# Changing a nanobody against a cyanobacterial thiol-disulfide isomerase

The binder covered a helix, the exposed edge of a neighbouring β-strand and the adjoining loops of its target, a thiol-disulfide isomerase from Cyanophyceae. This surface mixed hydrophobic side chains with glutamines and acidic residues.

Target sequence: MSIFDRKSQPPSSHQSPNQEVLDYLAKQEMETYVLRLYVASNSLRSMRAIQRIQKLCEERLPGRYELEIVDIYQDPERLEQDQVFAVPTLIKQLPPPLQRLIGDMTDMDKLISCLDI

Starting nanobody sequence: DVQLVESGGGLVQPGGSLRLSCAASGRFLFVLAHGWFRQAPGKAREFVVAIRTFAPPKDAVSLEGRFTISRDNAKNTVYLQINSLRPEDTAVYYCASSLRITRKGKLEESEVLYWGQGTLVTVSS

In silico complex, binder last:
Amino acid sequence: MSIFDRKSQPPSSHQSPNQEVLDYLAKQEMETYVLRLYVASNSLRSMRAIQRIQKLCEERLPGRYELEIVDIYQDPERLEQDQVFAVPTLIKQLPPPLQRLIGDMTDMDKLISCLDI
Amino acid sequence: DVQLVESGGGLVQPGGSLRLSCAASGRFLFVLAHGWFRQAPGKAREFVVAIRTFAPPKDAVSLEGRFTISRDNAKNTVYLQINSLRPEDTAVYYCASSLRITRKGKLEESEVLYWGQGTLVTVSS
């Protein structure tokens, strides 16, 4: 997998045991979201969905996400592998559970709720 | 496919300025990030600065604030304003774009999907 693995590092050795536990827990709360947005290229619907998702990720997950655009015409094998049947489709691969949202990405409350962000 | 065409390079005196342009064209104009890399003679290509296509801010700075990337989505163009030029800034400057964003906040060469052909900047008196 070419995305960065989200593994916590041990806390610094210069802190009290309670602070080390608190630091470790804080790092766990900053887990990385791994998102893929499947689109059909050269459509305004796809471009608008991309805009909405990149904006949402920057607003809600600054520094805590990886986002990949998968164009169904450039990489059709990814469509079958990920069982994507319509575009646009947003897949949250991480953190578990895997979630899928199909559509134009216009309902921000639904996106926030379903992605738990 | 996306084509990236750089322009605006040339010969400039130390302390001078140039504005490089990268016009994007093609069938699929929805990359997530644009960036600039440079390669000085005899050196490895190095990252300079990047910007996200669809999220603020609409500009970013690098190299002690001397280099500023900006974007104009209506024209499918990104710019690199390079100020207070020094001889060590002499390099071929490459526009780059990607369909991926990672946590590092910069573009890695392995993430770049499209490269321009480069434009030469020479800083010499």
């Amino acid at each position: 997998m070419s995305i960065f693995d989200r593994k916590s590092q041990p806390p610094s050795s210069h802190q009290s045991p309670n602070q080390e536990v608190l630091d470790y827990l804080a790092k766990q709360e900053m887990e990385t979201y791994v998102l893929r947005l499947y689109v059909a290229s050269n459509s305004l619907r796809s471009m608008r969905a991309i805009q909405r998702i990149q904006k949402l990720c920057e607003e809600r997950l600054p520094g805590r996400y990886e986002l990949e655009i998968v164009d169904i015409y450039q990489d059709p094998e990814r469509l079958e592998q990920d069982q994507v049947f319509a575009v646009p489709t947003l897949i949250k691969q991480l953190p578990p559970p895997l979630q899928r949202l199909i559509g134009d990405m216009t309902d921000m409350d639904k996106l926030i709720s379903c992605l738990d962000i | 496919d996306v084509q990236l065409v750089e322009s605006g390079g040339g010969l400039v005196q130390p302390g001078g300025s140039l504005r490089l342009s990268c016009a994007a064209s093609g069938r699929f104009l929805f990359v997530l990030a644009h960036g600039w890399f440079r390669q000085a003679p005899g050196k490895a290509r190095e990252f300079v600065v990047a910007i996200r296509t669809f999220a603020p801010p609409k500009d970013a700075v690098s190299l002690e604030g001397r280099f500023t990337i900006s974007r104009d989505n209506a024209k499918n163009t990104v710019y690199l304003q390079i100020n207070s030029l020094r001889p060590e800034d002499t390099a071929v400057y490459y526009c780059a774009s990607s369909l991926r964003i990672t946590r590092k906040g910069k573009l890695e060469e392995s993430e770049v999907l499209y490269w321009g052909q480069g434009t030469l900047v020479t800083v010499s008196s």

All structures and binding effects described here were predicted by computation, and none was measured at the bench. Residues are numbered sequentially along each chain, not by an antibody scheme. Every change was made in the binder, and each mutant was compared with the template, the best design at that point.

## Leucine 29 to tyrosine, arginine 103 to glycine

Leu29 in CDR1 grazed target Met47, while Arg103 in CDR3 hydrogen-bonded to target Thr32 and the Gly63 backbone. Introduced together, the changes were a predicted setback for binding.

Tyr29 packed against target Met47 and bonded to the Ser41 backbone, and Gly103 made backbone bonds with target Gly63 and Tyr65. Losing the arginine's contacts, or making the loop more flexible, may have outweighed these gains.

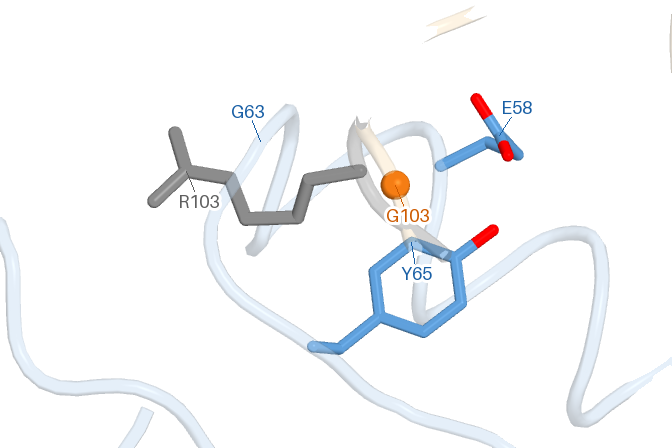
Arginine 103 (gray) to glycine (orange) near target Glu58, Gly63 and Tyr65 (blue), with the old binder laid onto the new pose. Each close-up shows one of several predicted models, with close polar atoms joined by dashes; the text goes by what most predictions agree on, which may be fewer bonds.

## Leucine 99 to lysine, arginine 100 to lysine

Leu99 lay against target Ile69, their backbones hydrogen-bonded, and Arg100 rested on target Glu68. The computed effect on binding was favorable, and this mutant became the template.

Lys99 kept both interactions and added a hydrogen bond to target Gln74, whereas Lys100 only brushed the strand. Lysine's long stem and polar tip plausibly suited position 99, though neither change was tested alone.

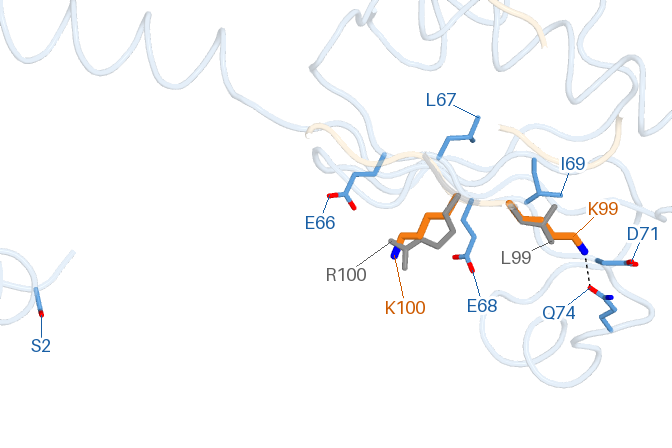
Leucine 99 and arginine 100 to lysine, beside target Glu68, Ile69 and Gln74.

## Arginine 52 to tyrosine, phenylalanine 54 to arginine

In CDR2, Arg52 formed a salt bridge with target Glu58. Phe54 covered Met47, Ile50, Gln51 and Gln54 on the target helix, its backbone bonding to Gln54. The predicted binding outlook was strongly negative.

The mutant could not be placed reliably on the target. Removing a charge pair while putting a charge on a partly hydrophobic patch was a possible cause.

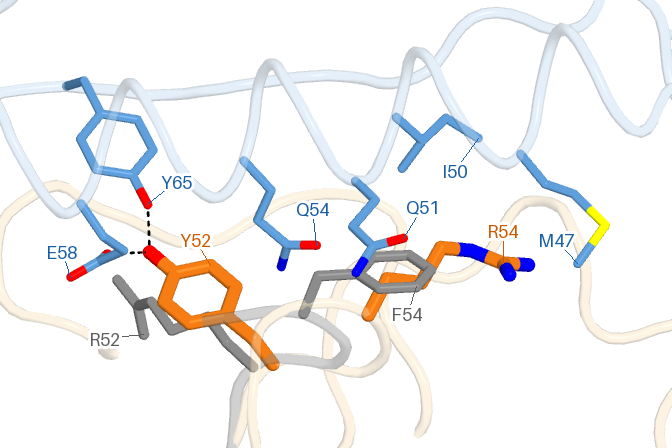
Arginine 52 to tyrosine and phenylalanine 54 to arginine, with target Met47, Ile50, Gln54 and Glu58.

## Phenylalanine 54 to threonine, lysine 99 to glutamine

Phe54 spanned the target helix from Met47 to Gln54, and Lys99 contacted target Ile69 and Gln74. Once changed, the nanobody became a weaker binder in the prediction.

Thr54 touched target Gln54 and Glu58, leaving Met47, Ile50 and Gln51 behind. Gln99 held target Ile69 but lacked the Gln74 bond. Either loss could have mattered.

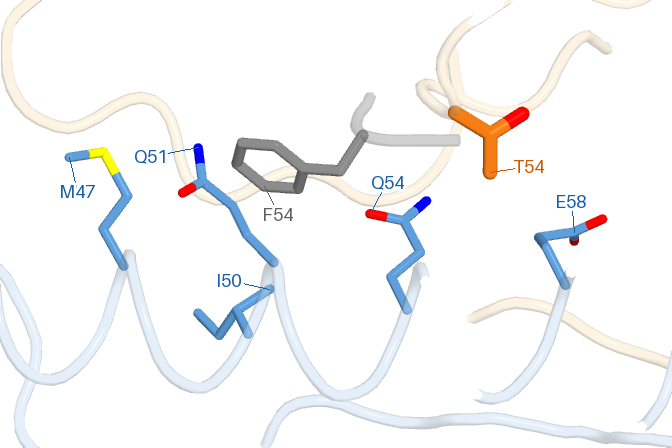
Phenylalanine 54 to threonine, with target Met47, Ile50, Gln51, Gln54 and Glu58.

## Lysine 99 to tyrosine, isoleucine 101 to valine

Lys99 bonded to target Ile69 and Gln74, while Ile101 touched target Gln54 and Tyr65 and paired with the Leu67 backbone. The modelled effect was favorable, and both changes were carried forward.

Tyr99 gave up the Gln74 bond and lay against target Glu68, and Val101 still met target Tyr65. Both backbone pairings survived. The broad ring may have suited the strand surface, but the smaller valine could also have eased the fit.

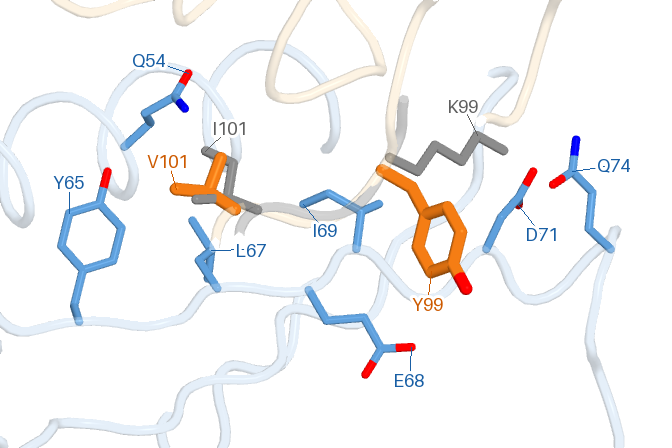
Lysine 99 to tyrosine and isoleucine 101 to valine, along target Tyr65, Leu67, Glu68 and Ile69.

## Arginine 103 to glutamine, lysine 104 to arginine

Arg103 engaged target Thr32, Gly63 and Arg64, whereas Lys104 had no lasting partner. Engineered into the template, the pair was predicted to loosen binding.

Gln103 retained only target Thr32, and Arg104 remained unengaged. Glutamine was probably too short to bridge the same sites as arginine.

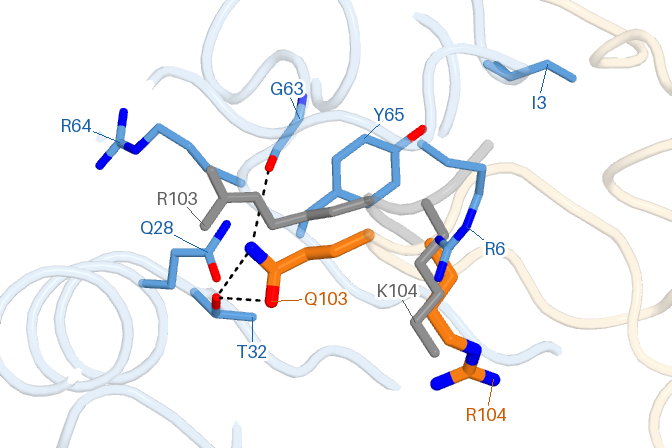
Arginine 103 to glutamine and lysine 104 to arginine, near target Thr32, Gly63 and Arg64.

## Phenylalanine 54 to leucine, leucine 113 to alanine

Phe54 sat on the target helix, and Leu113 skimmed target Gln74. In this binder, the changes were a large predicted setback.

Leu54 reached target Gln51 and Gln54 but not Met47 or Ile50, and Ala113 made no stable contact. Hydrophobicity without the ring's reach appeared insufficient at position 54.

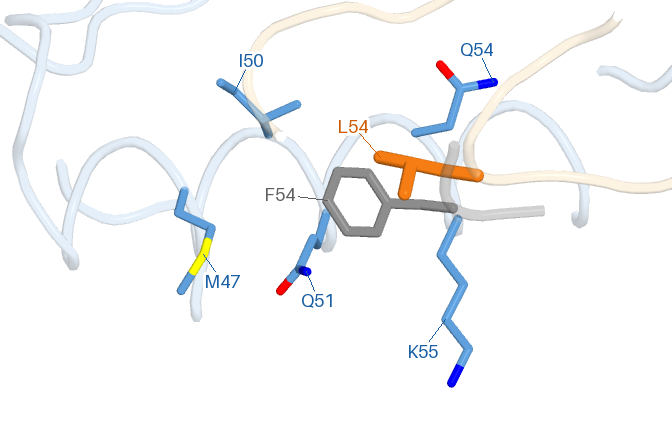
Phenylalanine 54 to leucine, with target Met47, Ile50, Gln51 and Gln54.

## Arginine 52 to isoleucine, lysine 104 to tyrosine

Arg52 touched target Gln54 and paired with Glu58, while Lys104 held no steady contact. The computed verdict on binding was unfavorable.

Ile52 lay against both target residues but could not form a salt bridge. Tyr104 gained a backbone bond with target Gly63, apparently too little to compensate.

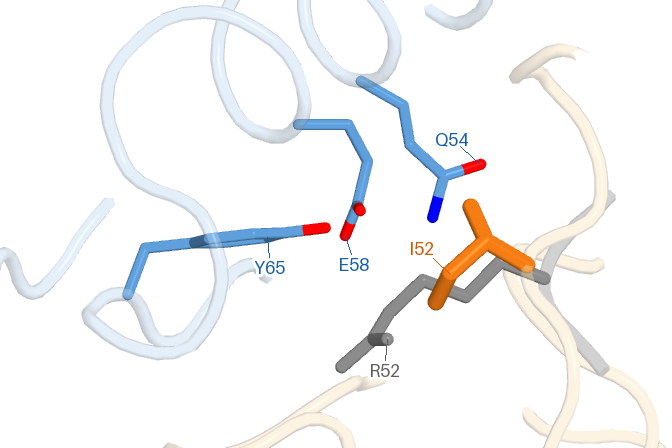
Arginine 52 to isoleucine, with target Gln54, Glu58 and Tyr65.

## Leucine 32 to threonine, phenylalanine 54 to glycine

Binder Leu32 nestled between Gln54 on the target helix and Leu67, Glu68 and Ile69 on the strand, while Phe54 covered the helix. The outlook for binding was computed to be very poor.

No dependable complex emerged. Both changes removed hydrophobic bulk, which probably left the centre of the interface unsupported.

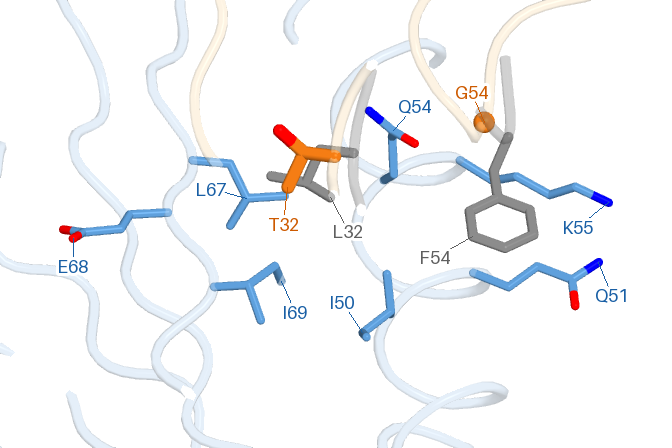
Leucine 32 to threonine and phenylalanine 54 to glycine, laid onto the earlier pose near target Ile50, Gln54, Leu67 and Ile69.

## Arginine 27 to threonine, threonine 53 to serine

Arg27 leaned on target Ser41, and Thr53 lightly touched target Gln54. With these changes, the nanobody was expected to bind more weakly.

Thr27 lost its hold on the target, while Ser53 remained marginal. Binder Arg103 also slipped off target Arg64. These small differences did not clearly explain the result.

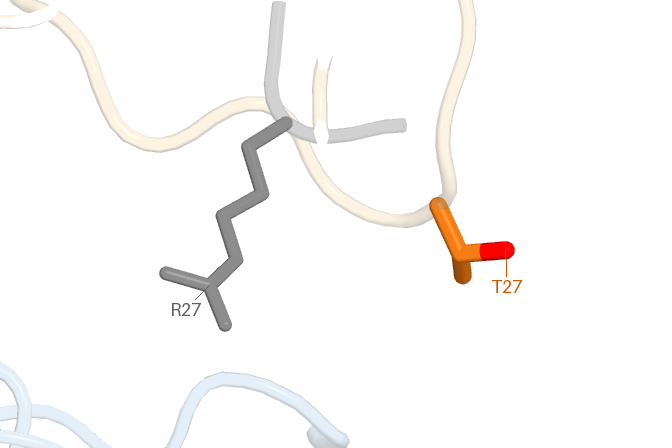
Arginine 27 to threonine, with the old binder laid onto the new pose and no target residue close enough to draw.

## Phenylalanine 54 to proline, lysine 100 to arginine

Phe54 met the target helix through both ring and backbone, and Lys100 now rested on target Glu68. The predicted effect was strongly unfavorable.

The binding geometry was uncertain. Proline, which lacks an aromatic ring and constrains the backbone, was the likelier cause, since the starting design had accommodated Arg100.

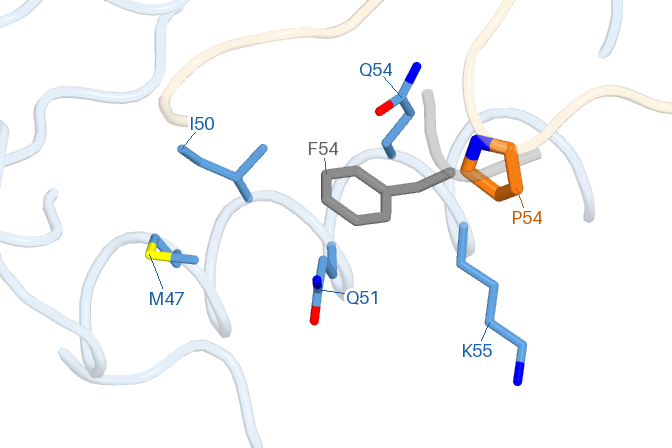
Phenylalanine 54 to proline, with target Met47, Ile50, Gln51 and Gln54.

## Leucine 32 to isoleucine, phenylalanine 54 to leucine

Leu32 bridged the target's helix and strand, and both it and Phe54 bonded through their backbones to target Gln54. Built into the template, the changes sharply loosened modelled binding.

No trustworthy placement was found. Leu54 had already appeared in a much weaker prediction, and isoleucine's branch near the backbone may have added strain at position 32.

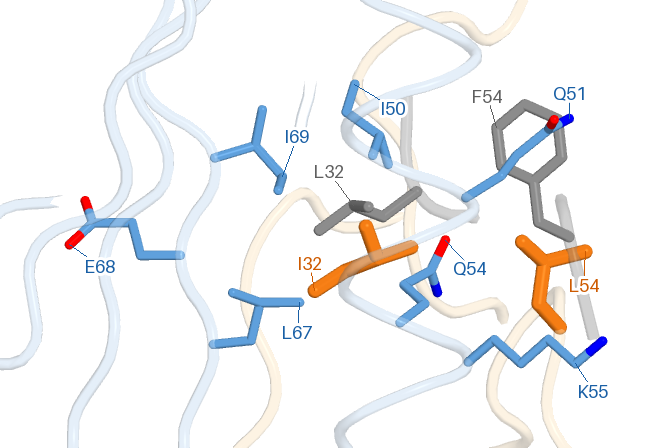
Leucine 32 to isoleucine and phenylalanine 54 to leucine, near target Ile50, Gln54, Leu67 and Ile69.

## Arginine 52 to tyrosine, tyrosine 99 to asparagine

Arg52 paired with target Glu58, and Tyr99 lay over target Glu68 while bonding to the Ile69 backbone. Together, the changes set predicted binding back.

Tyr52 touched target Glu58 without complementing its charge. Asn99 added a hydrogen bond to the target Ile69 backbone but left Glu68. The extra bond seemingly did not repay the lost salt bridge and packing.

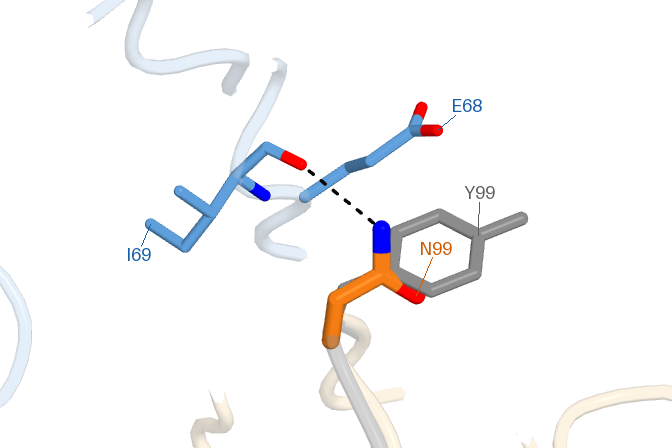
Tyrosine 99 to asparagine, with target Glu68 and Ile69.

## Phenylalanine 30 to leucine, arginine 52 to lysine

Phe30 contacted target Ser41, Ser43, Ser46, Met47 and Ile50, and Arg52 held target Gln54 and Glu58. The computed call was favorable, and this mutant became the template.

Lys52 preserved the salt bridge. Leu30 settled against target Asn42, Ser46 and Ile50, while binder Phe28 gained contacts with target Ser43, Leu44 and Met47. The smaller leucine may have let its neighbour move in, although its contribution was not separated from the lysine's.

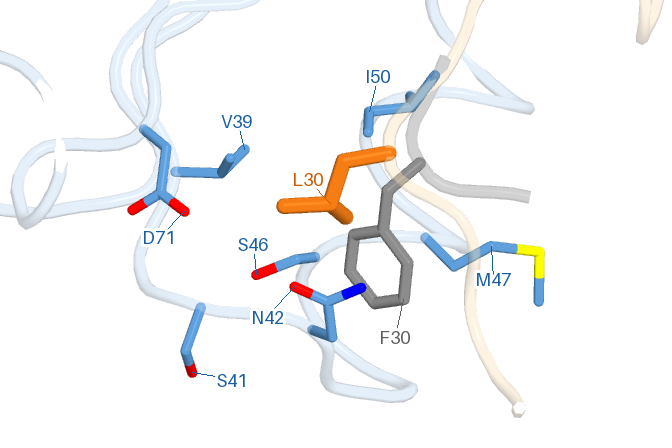
Phenylalanine 30 to leucine, with target Asn42, Ser46, Met47 and Ile50.

## Leucine 29 to aspartate, phenylalanine 54 to valine

Leu29 brushed target Asn42 and Met47, while Phe54 lay along the helix. The predicted outlook was markedly negative.

Val54 shifted to target Gln54, Lys55 and Glu58. Asp29 met target Met47, and binder Phe28 lost its recently gained contacts. Removing the ring and placing a charge beside methionine probably disrupted packing around this patch.

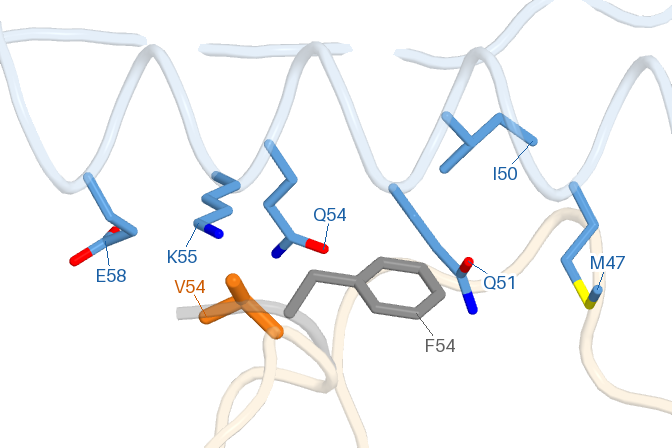
Phenylalanine 54 to valine, with target Met47, Gln54, Lys55 and Glu58.

## Leucine 32 to phenylalanine, threonine 102 to lysine

Leu32 filled the space between the target's helix and strand, and Thr102 touched target Glu66. Once both were replaced, the nanobody became a far weaker binder in the model.

Its position on the target was unresolved. Phenylalanine may have been too bulky for that space, but an effect of Lys102 could not be excluded.

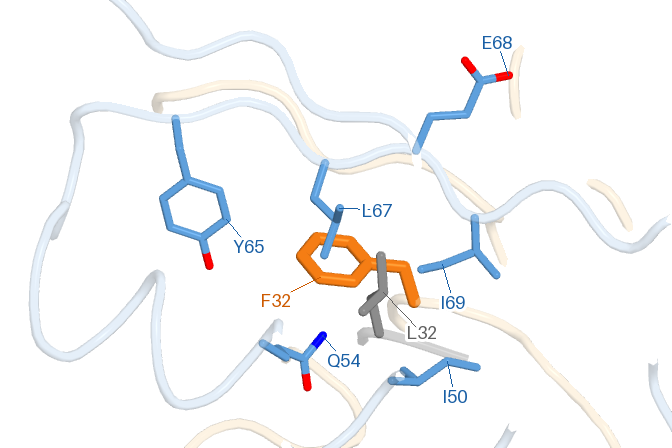
Leucine 32 to phenylalanine, with target Ile50, Gln54, Leu67 and Ile69.

## Phenylalanine 28 to isoleucine, phenylalanine 54 to leucine

Phe28 covered target Asn42, Ser43, Leu44 and Met47, sharing the methionine with binder Phe54. The computed effect on binding was highly unfavorable.

Ile28 made no persistent contact, and Leu54 again missed target Met47 and Ile50. Binder Leu30 lost its former partners and, with Leu29, moved onto target Met47. The two rings had probably helped seat the loops on the helix.

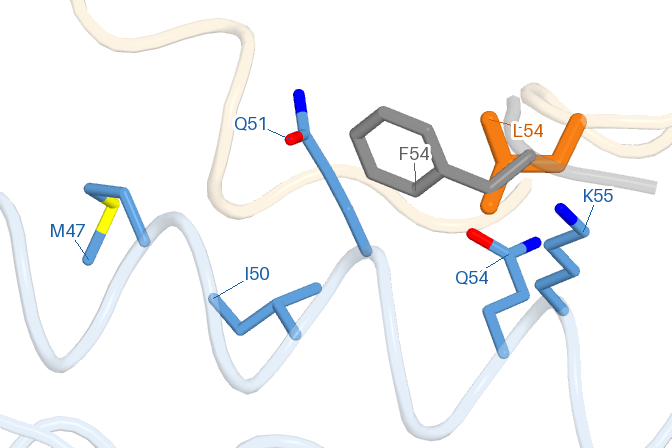
Phenylalanine 54 to leucine, beside target Met47, Ile50, Gln51 and Gln54.

## Lysine 52 to threonine, phenylalanine 54 to alanine

Lys52 supplied the salt bridge to target Glu58, and Phe54 the broad contact with the helix. Placed in the template, these changes were predicted to loosen binding greatly.

Thr52 scarcely reached the target, and Ala54 touched only target Gln54 and Glu58. CDR2 had lost both its charge pair and its ring, which likely explained the drop.

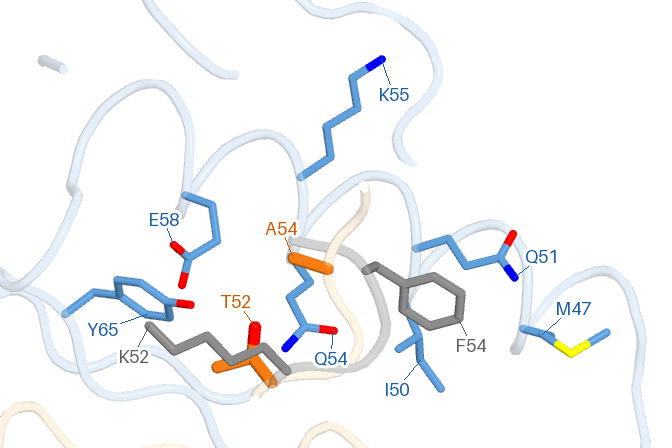
Lysine 52 to threonine and phenylalanine 54 to alanine, with target Met47, Ile50, Gln54 and Glu58.

## The resulting design

The best design carried phenylalanine 30 to leucine, arginine 52 to lysine, leucine 99 to tyrosine, arginine 100 to lysine and isoleucine 101 to valine. It was predicted to bind far better than the starting nanobody, with a confidently modelled interface.

Final sequence: DVQLVESGGGLVQPGGSLRLSCAASGRFLLVLAHGWFRQAPGKAREFVVAIKTFAPPKDAVSLEGRFTISRDNAKNTVYLQINSLRPEDTAVYYCASSYKVTRKGKLEESEVLYWGQGTLVTVSS

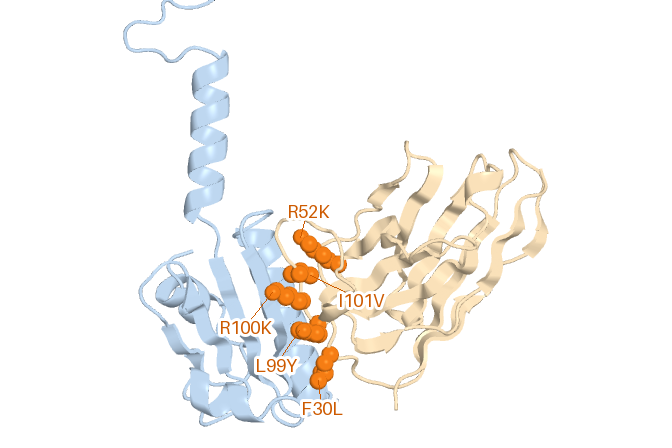
The final complex, with the target pale blue, the binder pale orange and side chains differing from the start as orange spheres.

## What this target wants from a binder

On the helix, the predictions favored phenylalanine at binder position 54, reaching target Met47 and Ile50, and a positive side chain at 52 opposite target Glu58. In CDR1, they favored Phe28 beside the smaller Leu30, with Leu32 fitted between helix and strand.

Along the strand, they favored backbone pairing from binder positions 99 and 101 to target Ile69 and Leu67, with tyrosine and valine the best combination tried. A long arginine at 103 extended the interface to target Thr32, Gly63 and Arg64.

The predictions argued against replacing binder Phe54, reshaping Leu32, neutralizing position 52 or shortening Arg103, and new hydrogen bonds elsewhere did not rescue such mutants. Because changes came in pairs, each preference remained an inference, best supported at positions 52 and 54, where the pattern recurred with different partners.